The starting design is a 76-residue helical minibinder that lays its second helix across an RNA polymerase sigma subunit from Neisseria, possibly a single domain of that protein. Every structure and every gain, loss or tie described here is a computed estimate, not a measurement.

Target sequence: MQRSQYAYVAGKLGVLLSVDAEDPEPFFFPCDMLNIQNPMFLMLMSDSPQLREFLVRNIDNIANDTEAFVNRYDLNRHMIYNTLLMVEGKQLDRLKQRSEKVLAHPAPNKWLQKRLYDYRFFLAFAEQDAEAMKVALEPLFDKKTARMAAKETLSYFDFYLQPQIVTYAKIASMHGFDLGIDHEIAPRDLIVYDPLPADEYQDIFDFMKQYDLSYPYEYLQDWIDYYTFKTDKLVFGNAKRE

Starting binder: MSLLDKALKEAGFSKEERKKVRKELRKMKIEIWAYFIKQFLLFIEDVYPNSKEVKEKVKKGMKKVDKEAEKEIESL

Structure prediction before any mutation:
Amino acid sequence: MQRSQYAYVAGKLGVLLSVDAEDPEPFFFPCDMLNIQNPMFLMLMSDSPQLREFLVRNIDNIANDTEAFVNRYDLNRHMIYNTLLMVEGKQLDRLKQRSEKVLAHPAPNKWLQKRLYDYRFFLAFAEQDAEAMKVALEPLFDKKTARMAAKETLSYFDFYLQPQIVTYAKIASMHGFDLGIDHEIAPRDLIVYDPLPADEYQDIFDFMKQYDLSYPYEYLQDWIDYYTFKTDKLVFGNAKRE
Amino acid sequence: MSLLDKALKEAGFSKEERKKVRKELRKMKIEIWAYFIKQFLLFIEDVYPNSKEVKEKVKKGMKKVDKEAEKEIESL
Repeated sequence: MQRSQYAYVAGKLGVLLSVDAEDPEPFFFPCDMLNIQNPMFLMLMSDSPQLREFLVRNIDNIANDTEAFVNRYDLNRHMIYNTLLMVEGKQLDRLKQRSEKVLAHPAPNKWLQKRLYDYRFFLAFAEQDAEAMKVALEPLFDKKTARMAAKETLSYFDFYLQPQIVTYAKIASMHGFDLGIDHEIAPRDLIVYDPLPADEYQDIFDFMKQYDLSYPYEYLQDWIDYYTFKTDKLVFGNAKRE
Repeated sequence: MSLLDKALKEAGFSKEERKKVRKELRKMKIEIWAYFIKQFLLFIEDVYPNSKEVKEKVKKGMKKVDKEAEKEIESL
């Protein structure tokens, strides 16, 4: 499928641009799943086993296991960690505990309350309950809710995809769960996990070939560690970003 | 000073040579960013292959990306 190759190129380019050591303020590995220009979203939409494996391998470099939600950025990292635990599909008890803690103590702030649908899905996945997964996504089909969730992430379009539905349903498909979703904002063809043959994922630039994401690439891992350390120091050392 | 700038200095590049190298790398980064956005637009078009509206919006988006990239490069 041509879209899988486009998403592969876009996702890999986005990661490579985000780990460029030449930025005076190092870019975080993407932490907002609702932005469909996010490299992680595009990597998942590519269905590439190589890019999926890169995400799982780097979970601790991308996010952390902190329970402290000082700001929206901490929440985004916590959600990305849970999403990558789902992509991995092996640490389900950890995913469950992390998700139950958030749902049991919903903070009064608006930015956490907008993410409770995400945590209901994380819990349903941790419990391997396909019906509960489907139920957790149902509120996102409300036209107003879906449009608001996608509006700020589609700078060139009015509204075409609901990124939470597509991402979470795709991950469920990766693990053999069919949630029965087929909708204009979450098309079945995009949701079904269907990798291309490995030789059909092509790097279009020579510099992309330097960063083989299929296995630990010591040069790239050192670069990711450098950016993660610098970003954590800048963000957590200056917790308030106004 | 960036890691690249330090490496270039150790390799014997002058301050003016390092400035030229960094300008070319910024240009390349902008061009790669433009390709990222274009690949994303092509992904969206392929999700909705029978939508005339999506095809037109993608066409306009491609032109806008090229225009923005040219603007950023000229400001270097």

Along helix 2, the binder's Ile32, Phe36, Phe40 and Phe43 meet a largely nonpolar target surface that includes Ala10, Leu13, Leu17, Leu42 and Met45. Helix 3 lies against the target loop carrying Tyr156, Phe157 and Tyr160, while helix 1 touches the target's Tyr226. Each mutation below is made in the binder, on the best design so far, called the incumbent.

The first design carries Leu41Val in helix 2, where leucine only grazes the target's Tyr156 and Phe157. For Leu41Val, predicted binding to the target is much lower. No reliable pose emerges. So light a contact hardly explains the loss, although valine, branched at its β carbon, may suit the helix less well.

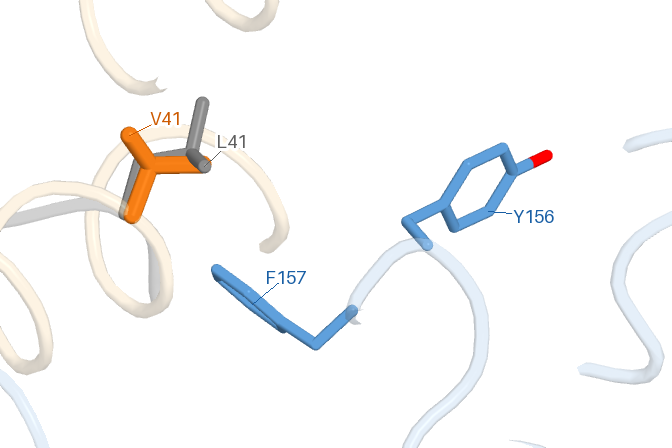
Leu41Val beside the target's Tyr156 and Phe157, with the old side chain gray, the new one orange and target residues blue. Dashes in these pictures mark polar contacts in a single prediction; the discussion ignores those that don't recur across predictions.

Phe43Ile replaces a helix 2 ring that rests on the target's Arg3, Ala7, Met45 and Leu190. Our calculations indicate that it strongly disfavors complex formation. The binder cannot be placed with confidence. Isoleucine is also hydrophobic, so the site probably needs the reach and flat shape of the ring.

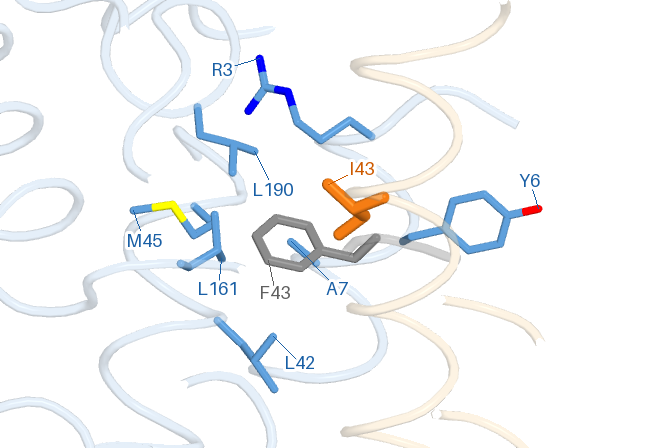
Phe43Ile with the target's Arg3, Ala7, Met45 and Leu190.

Val54Trp enlarges a helix 3 residue that has no consistent target contact. With it in place, the binder is predicted to underperform the incumbent. Its pose is uncertain, and contacts offer no explanation, though the bulky indole might crowd its neighbors.

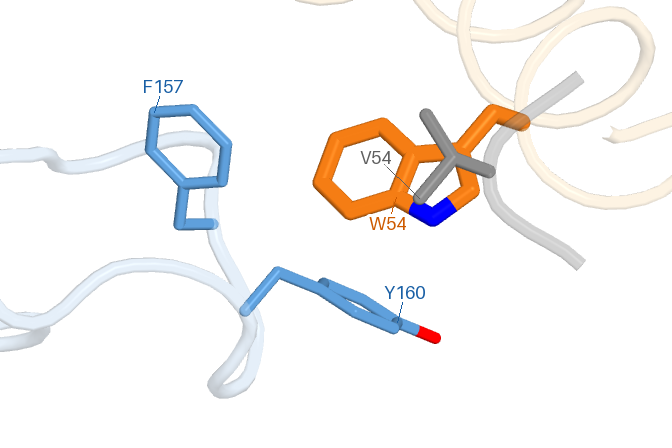
Val54Trp near the target's Phe157 and Tyr160.

Phe43Tyr adds a hydroxyl to the ring lying against the target's Arg3, Ala7, Met45 and Leu190. Predicted binding is lower, though the drop is smaller than with isoleucine. Again there is no dependable pose. Keeping the ring may preserve some fit, while the hydroxyl would be costly to bury among nonpolar groups.

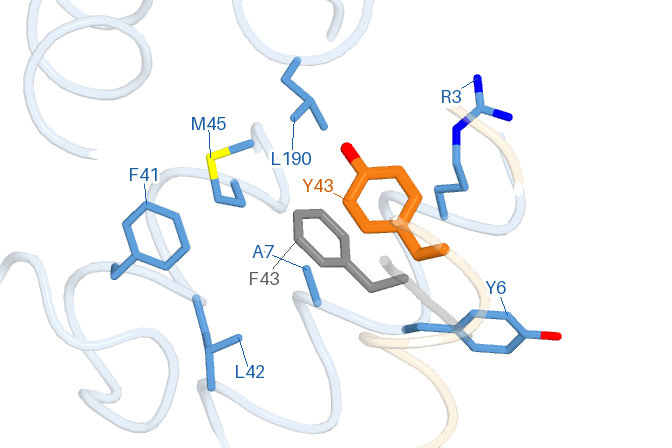
Phe43Tyr among the target's Ala7, Leu42, Met45 and Leu190.

Met28His changes a helix 2 residue that makes no lasting contact with the target. Our calculations indicate that it favors complex formation. Histidine makes no lasting contact either, so the interface does not account for the gain. This design becomes the incumbent, and His28 is carried forward.

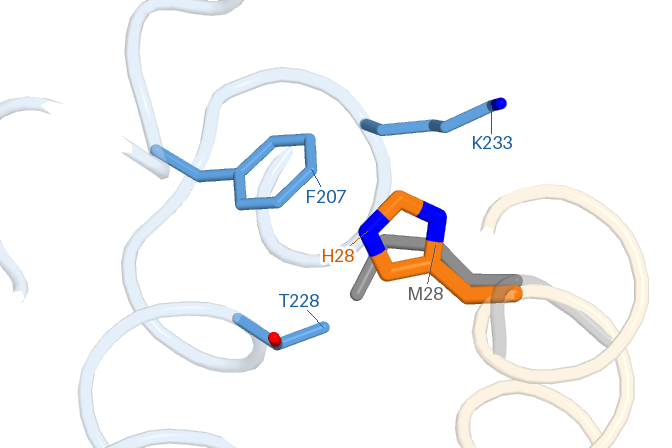
Met28His in superimposed binders, with the target's Phe207, Thr228 and Lys233.

The next design combines Glu17Gln, Phe36Leu and Glu53Tyr. Glu17 has no regular target partner, Phe36 covers the target's Ala10, Leu13, Gly14, Leu17, Gln37 and Leu42, and Glu53 in helix 3 hydrogen-bonds to its Tyr160. With these in place, the binder is predicted to fall far short of the incumbent. No trustworthy pose is found. Shrinking the ring and removing the carboxylate are both plausible causes, and they cannot be separated.

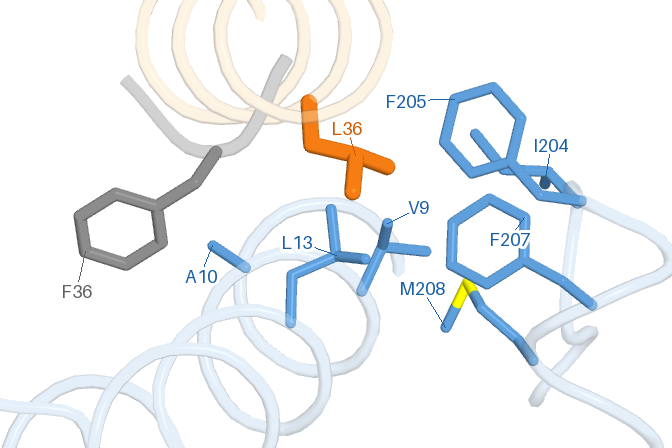
Phe36Leu in superimposed binders, with the target's Ala10, Leu13 and Phe207.

Arg22Tyr, Leu25Met and Val47Trp all lie in helix 2. Arg22 brushes the target's Glu22, Leu25 leans on its Asp225, and Val47 on its Leu190. For this combination, predicted binding is much lower. The pose is unresolved. Tryptophan may be too large for the space valine fills, but either of the other mutations could contribute.

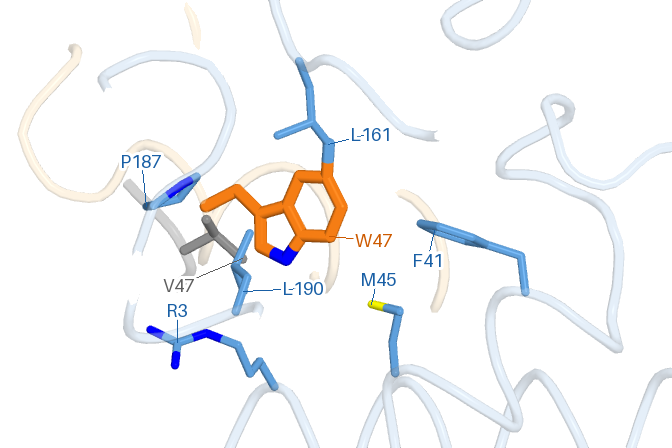
Val47Trp with the target's Met45, Pro187 and Leu190.

Phe36Gln, Leu42Ile and Lys64Gly come together. Phe36 spans the target patch around Ala10 and Leu17, the binder's Leu42 contacts the target's Tyr6, and Lys64 in helix 3 lies along its Tyr156. Our calculations indicate that the set strongly disfavors complex formation. It yields no convincing pose. A polar amide is a poor match for that greasy patch, and isoleucine and especially glycine could weaken their helices.

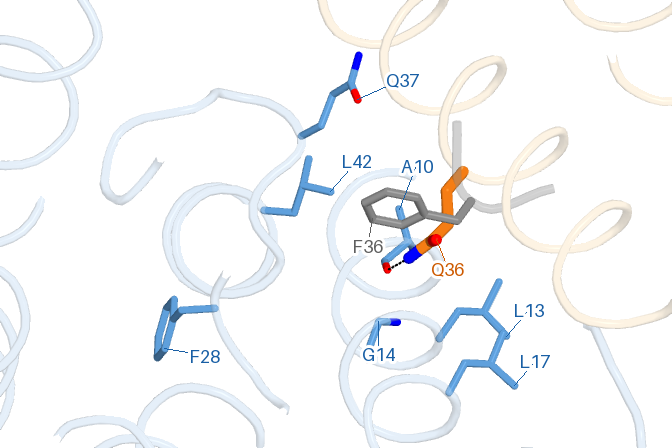
Phe36Gln with the target's Ala10, Leu13, Gly14 and Leu17.

Another design brings Glu17Trp, Lys29Asn and Phe43Ser. Glu17 lacks a steady target contact, Lys29 skims the target's Leu17, Gln221 and Asp225, and Phe43 occupies its site by the target's Met45 and Leu190. With these in place, the binder is expected to underperform the incumbent by a wide margin. It adopts a different pose, with Trp17 still unengaged, Asn29 on the target's Leu17 and Phe207, and Ser43 reaching only its Arg3. Losing the ring is a likely cause, given the single mutations at position 43.

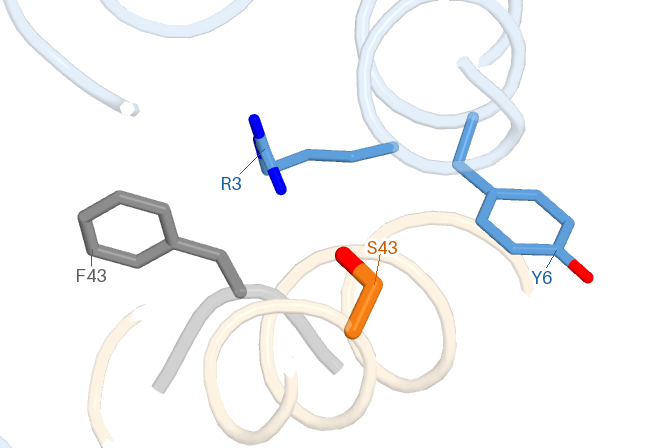
Phe43Ser in superimposed binders, with the target's Arg3 and Tyr6.

Phe43Asp puts a negative charge in place of the ring that touches the target's Arg3, Ala7, Met45 and Leu190. Predicted binding is much lower. Asp43 forms a salt bridge with the target's Arg3 and a hydrogen bond to its backbone, but gives up the other partners. The binder shifts, and Phe36 slides from the target's Gly14 and Leu17 toward Val9 and Ile204. An ion pair apparently cannot repay the lost nonpolar packing.

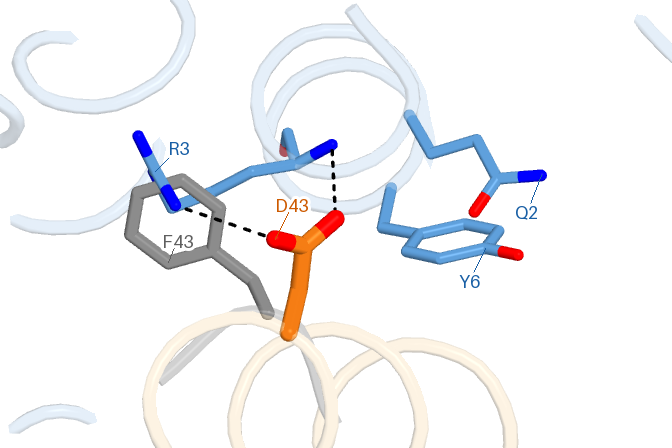
Phe43Asp in superimposed binders, with the target's Gln2, Arg3 and Tyr6.

Lys29His, Ile32Val and Tyr48Arg are made at once. Lys29 has only glancing contacts, Ile32 nestles against the target's Leu13, Leu17 and Phe207, and Tyr48, in the loop after helix 2, hydrogen-bonds to the target backbone at Tyr160 and Glu184. Our calculations indicate that they strongly disfavor complex formation. The placement is unreliable. Valine may underfill its site, and flexible arginine may not reproduce the tyrosine's fit.

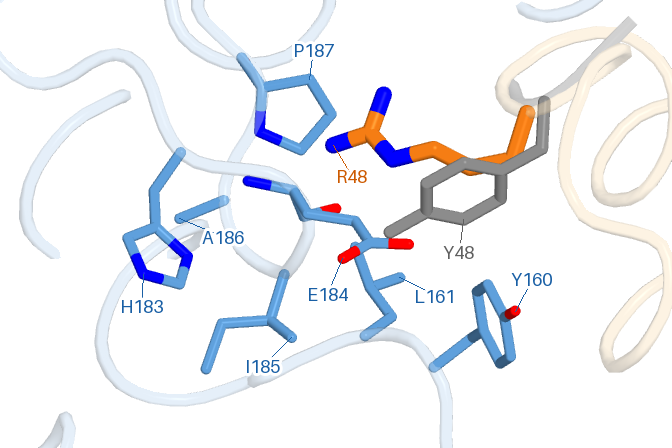
Tyr48Arg in superimposed binders, with the target's Tyr160, Leu161, Glu184 and Pro187.

The next mutations are Leu3Arg and Ala7Lys in helix 1 and Leu25His in helix 2. In the incumbent, Leu3 rests on the target's Asp222 and Leu25 on its Asp225, while the binder's Ala7 has no stable partner. With these in place, the binder is predicted to outperform the incumbent.

The new Arg3 forms salt bridges with the target's Glu22 and Asp225. Lys7 pairs with its Asp222 and Asp225 and lies against Phe236. His25 donates a hydrogen bond to the target's Asp20 and touches its Glu22 and Thr228. The binder's Ser2 and the backbone of Leu4 also gain hydrogen bonds to that Glu22. Basic and polar groups probably complement this acidic surface better than hydrocarbon does, though no one mutation can be credited. All three join His28 in the new incumbent.

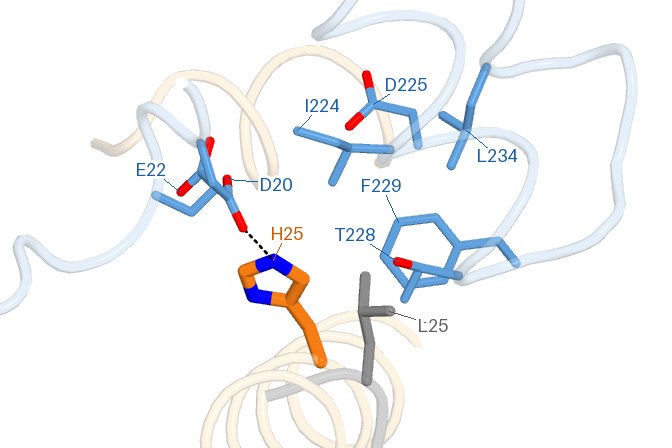
Leu25His with the target's Asp20, Glu22, Asp225 and Thr228.

Ala11Glu, Phe40Tyr and Glu68Arg involve all three helices. Ala11 touches the target's Lys233, Phe40 sits against its Phe41, Leu42 and Leu154, and Glu68 scarcely reaches its Tyr156. For this combination, predicted binding is about steady. Glu11 meets the target's Gly237 and makes a backbone hydrogen bond to its Arg241, Tyr40 keeps the same partners except Phe41, and Arg68 remains marginal. Small gains and losses may cancel, and the incumbent stays.

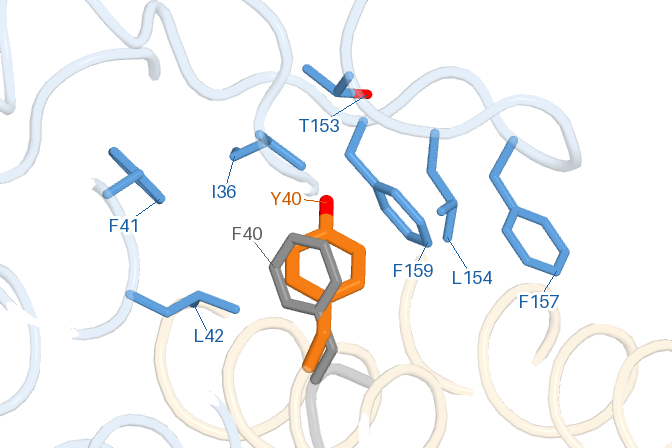
Phe40Tyr with the target's Phe41, Leu42 and Leu154.

Leu4Met, Phe43Ile and Lys57Pro follow. Leu4 contacts the target's Glu22 and Phe229, Phe43 its Arg3, Ala7, Leu42, Met45 and Leu190, and Lys57 hydrogen-bonds to its backbone at Asp158. Our calculations indicate that the trio strongly disfavors complex formation. Met4 trades the target's Phe229 for Thr228. Ile43 touches the target's Arg3, Tyr6 and Ala7 but misses Leu42, Met45 and Leu190, consistent with the loss predicted for this mutation alone. Pro57 forfeits the hydrogen bond and may also distort helix 3.

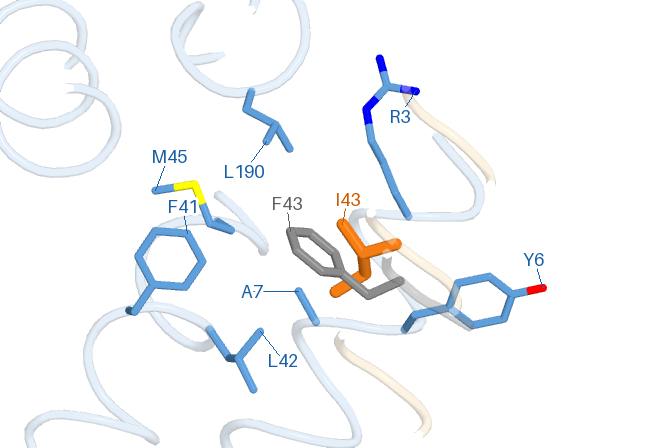
Phe43Ile with the target's Arg3, Tyr6, Ala7, Met45 and Leu190.

Ala11Leu, Phe36Trp and Asp46Glu each enlarge a side chain. Ala11 sits by the target's Lys233, Phe36 covers the patch around its Ala10 and Leu17, and Asp46 hydrogen-bonds to the backbone of its Arg3. With these in place, the binder is predicted to trail the incumbent. Trp36 keeps the patch and adds a hydrogen bond to the backbone of the target's Ala10. However, Leu11 hardly touches the target, Glu46 loses its hydrogen bond, and Lys7 loses its salt bridge to the target's Asp222. These losses may outweigh anything the larger ring offers.

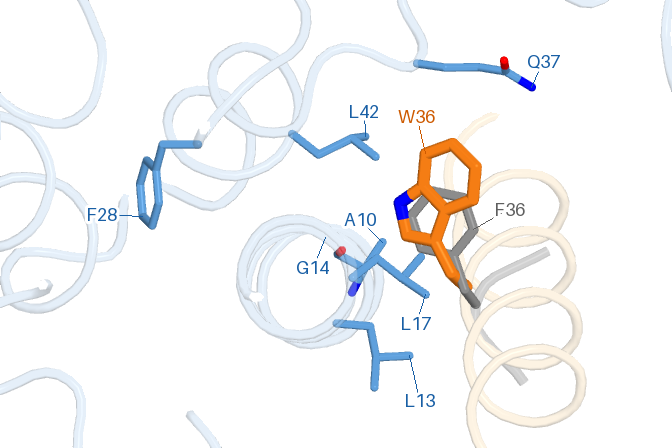
Phe36Trp with the target's Ala10, Leu13, Gly14, Leu17 and Gln37.

Arg26Gln, Ile32Leu and Tyr48Glu form the next design. Arg26 has no persistent target contact, Ile32 meets the target's Leu13, Leu17 and Phe207, and Tyr48 lies on its Leu161, Glu184 and Pro187, with a hydrogen bond to the Glu184 backbone. For these mutations, predicted binding is lower. Gln26 remains unengaged, Leu32 loses the target's Leu13, and Glu48 leaves the interface. The lost packing probably matters, and Glu48 may also be repelled by the target's Glu184.

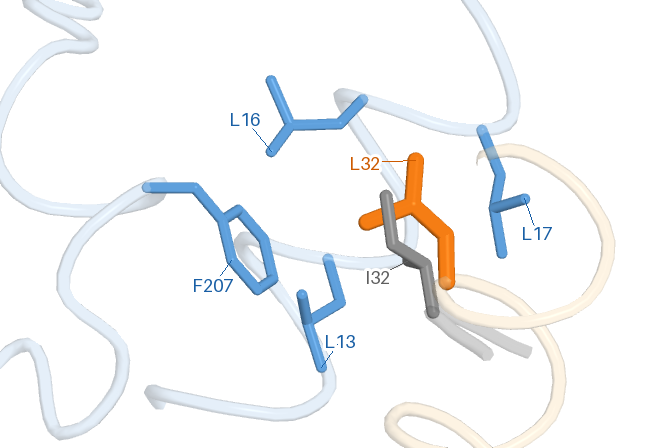
Ile32Leu with the target's Leu13, Leu17 and Phe207.

The best design overall therefore carries Leu3Arg, Ala7Lys, Leu25His and Met28His. It is predicted to bind far better than the starting design, with a confidently modelled interface.

Final binder: MSRLDKKLKEAGFSKEERKKVRKEHRKHKIEIWAYFIKQFLLFIEDVYPNSKEVKEKVKKGMKKVDKEAEKEIESL

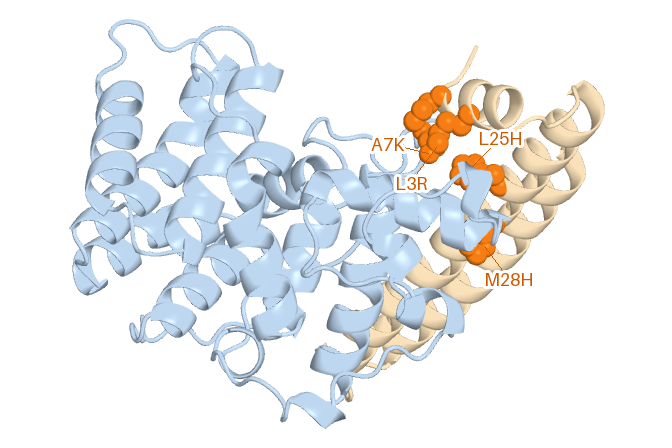
The final complex, with the target pale blue, the binder pale orange and side chains that differ from the start as orange spheres.

The predictions favor a binder whose helix 2 presents well-fitted nonpolar side chains. The clearest preference is phenylalanine at position 43, reaching the target's Met45 and Leu190, where smaller, charged and hydroxyl-bearing replacements all fare worse. Evidence from combined mutations, which is less direct, supports keeping Ile32 and Phe36 on the patch around the target's Leu13 and Leu17, a compact Val47, and the hydrogen bonds of Asp46, Tyr48, Glu53 and Lys57. Position 40 appears to accept phenylalanine or tyrosine.

Opposite the target's Asp20, Glu22, Asp222 and Asp225, the predictions favor basic or hydrogen-bonding side chains, here Arg3, Lys7 and His25 together. They also prefer His28, for reasons the contacts do not reveal. They argue against trading the ring at position 43 for a salt bridge, against combinations that put proline or glycine into helix 3, and against assuming that residues with little target contact, such as the binder's Leu41 and Val54, are free to change.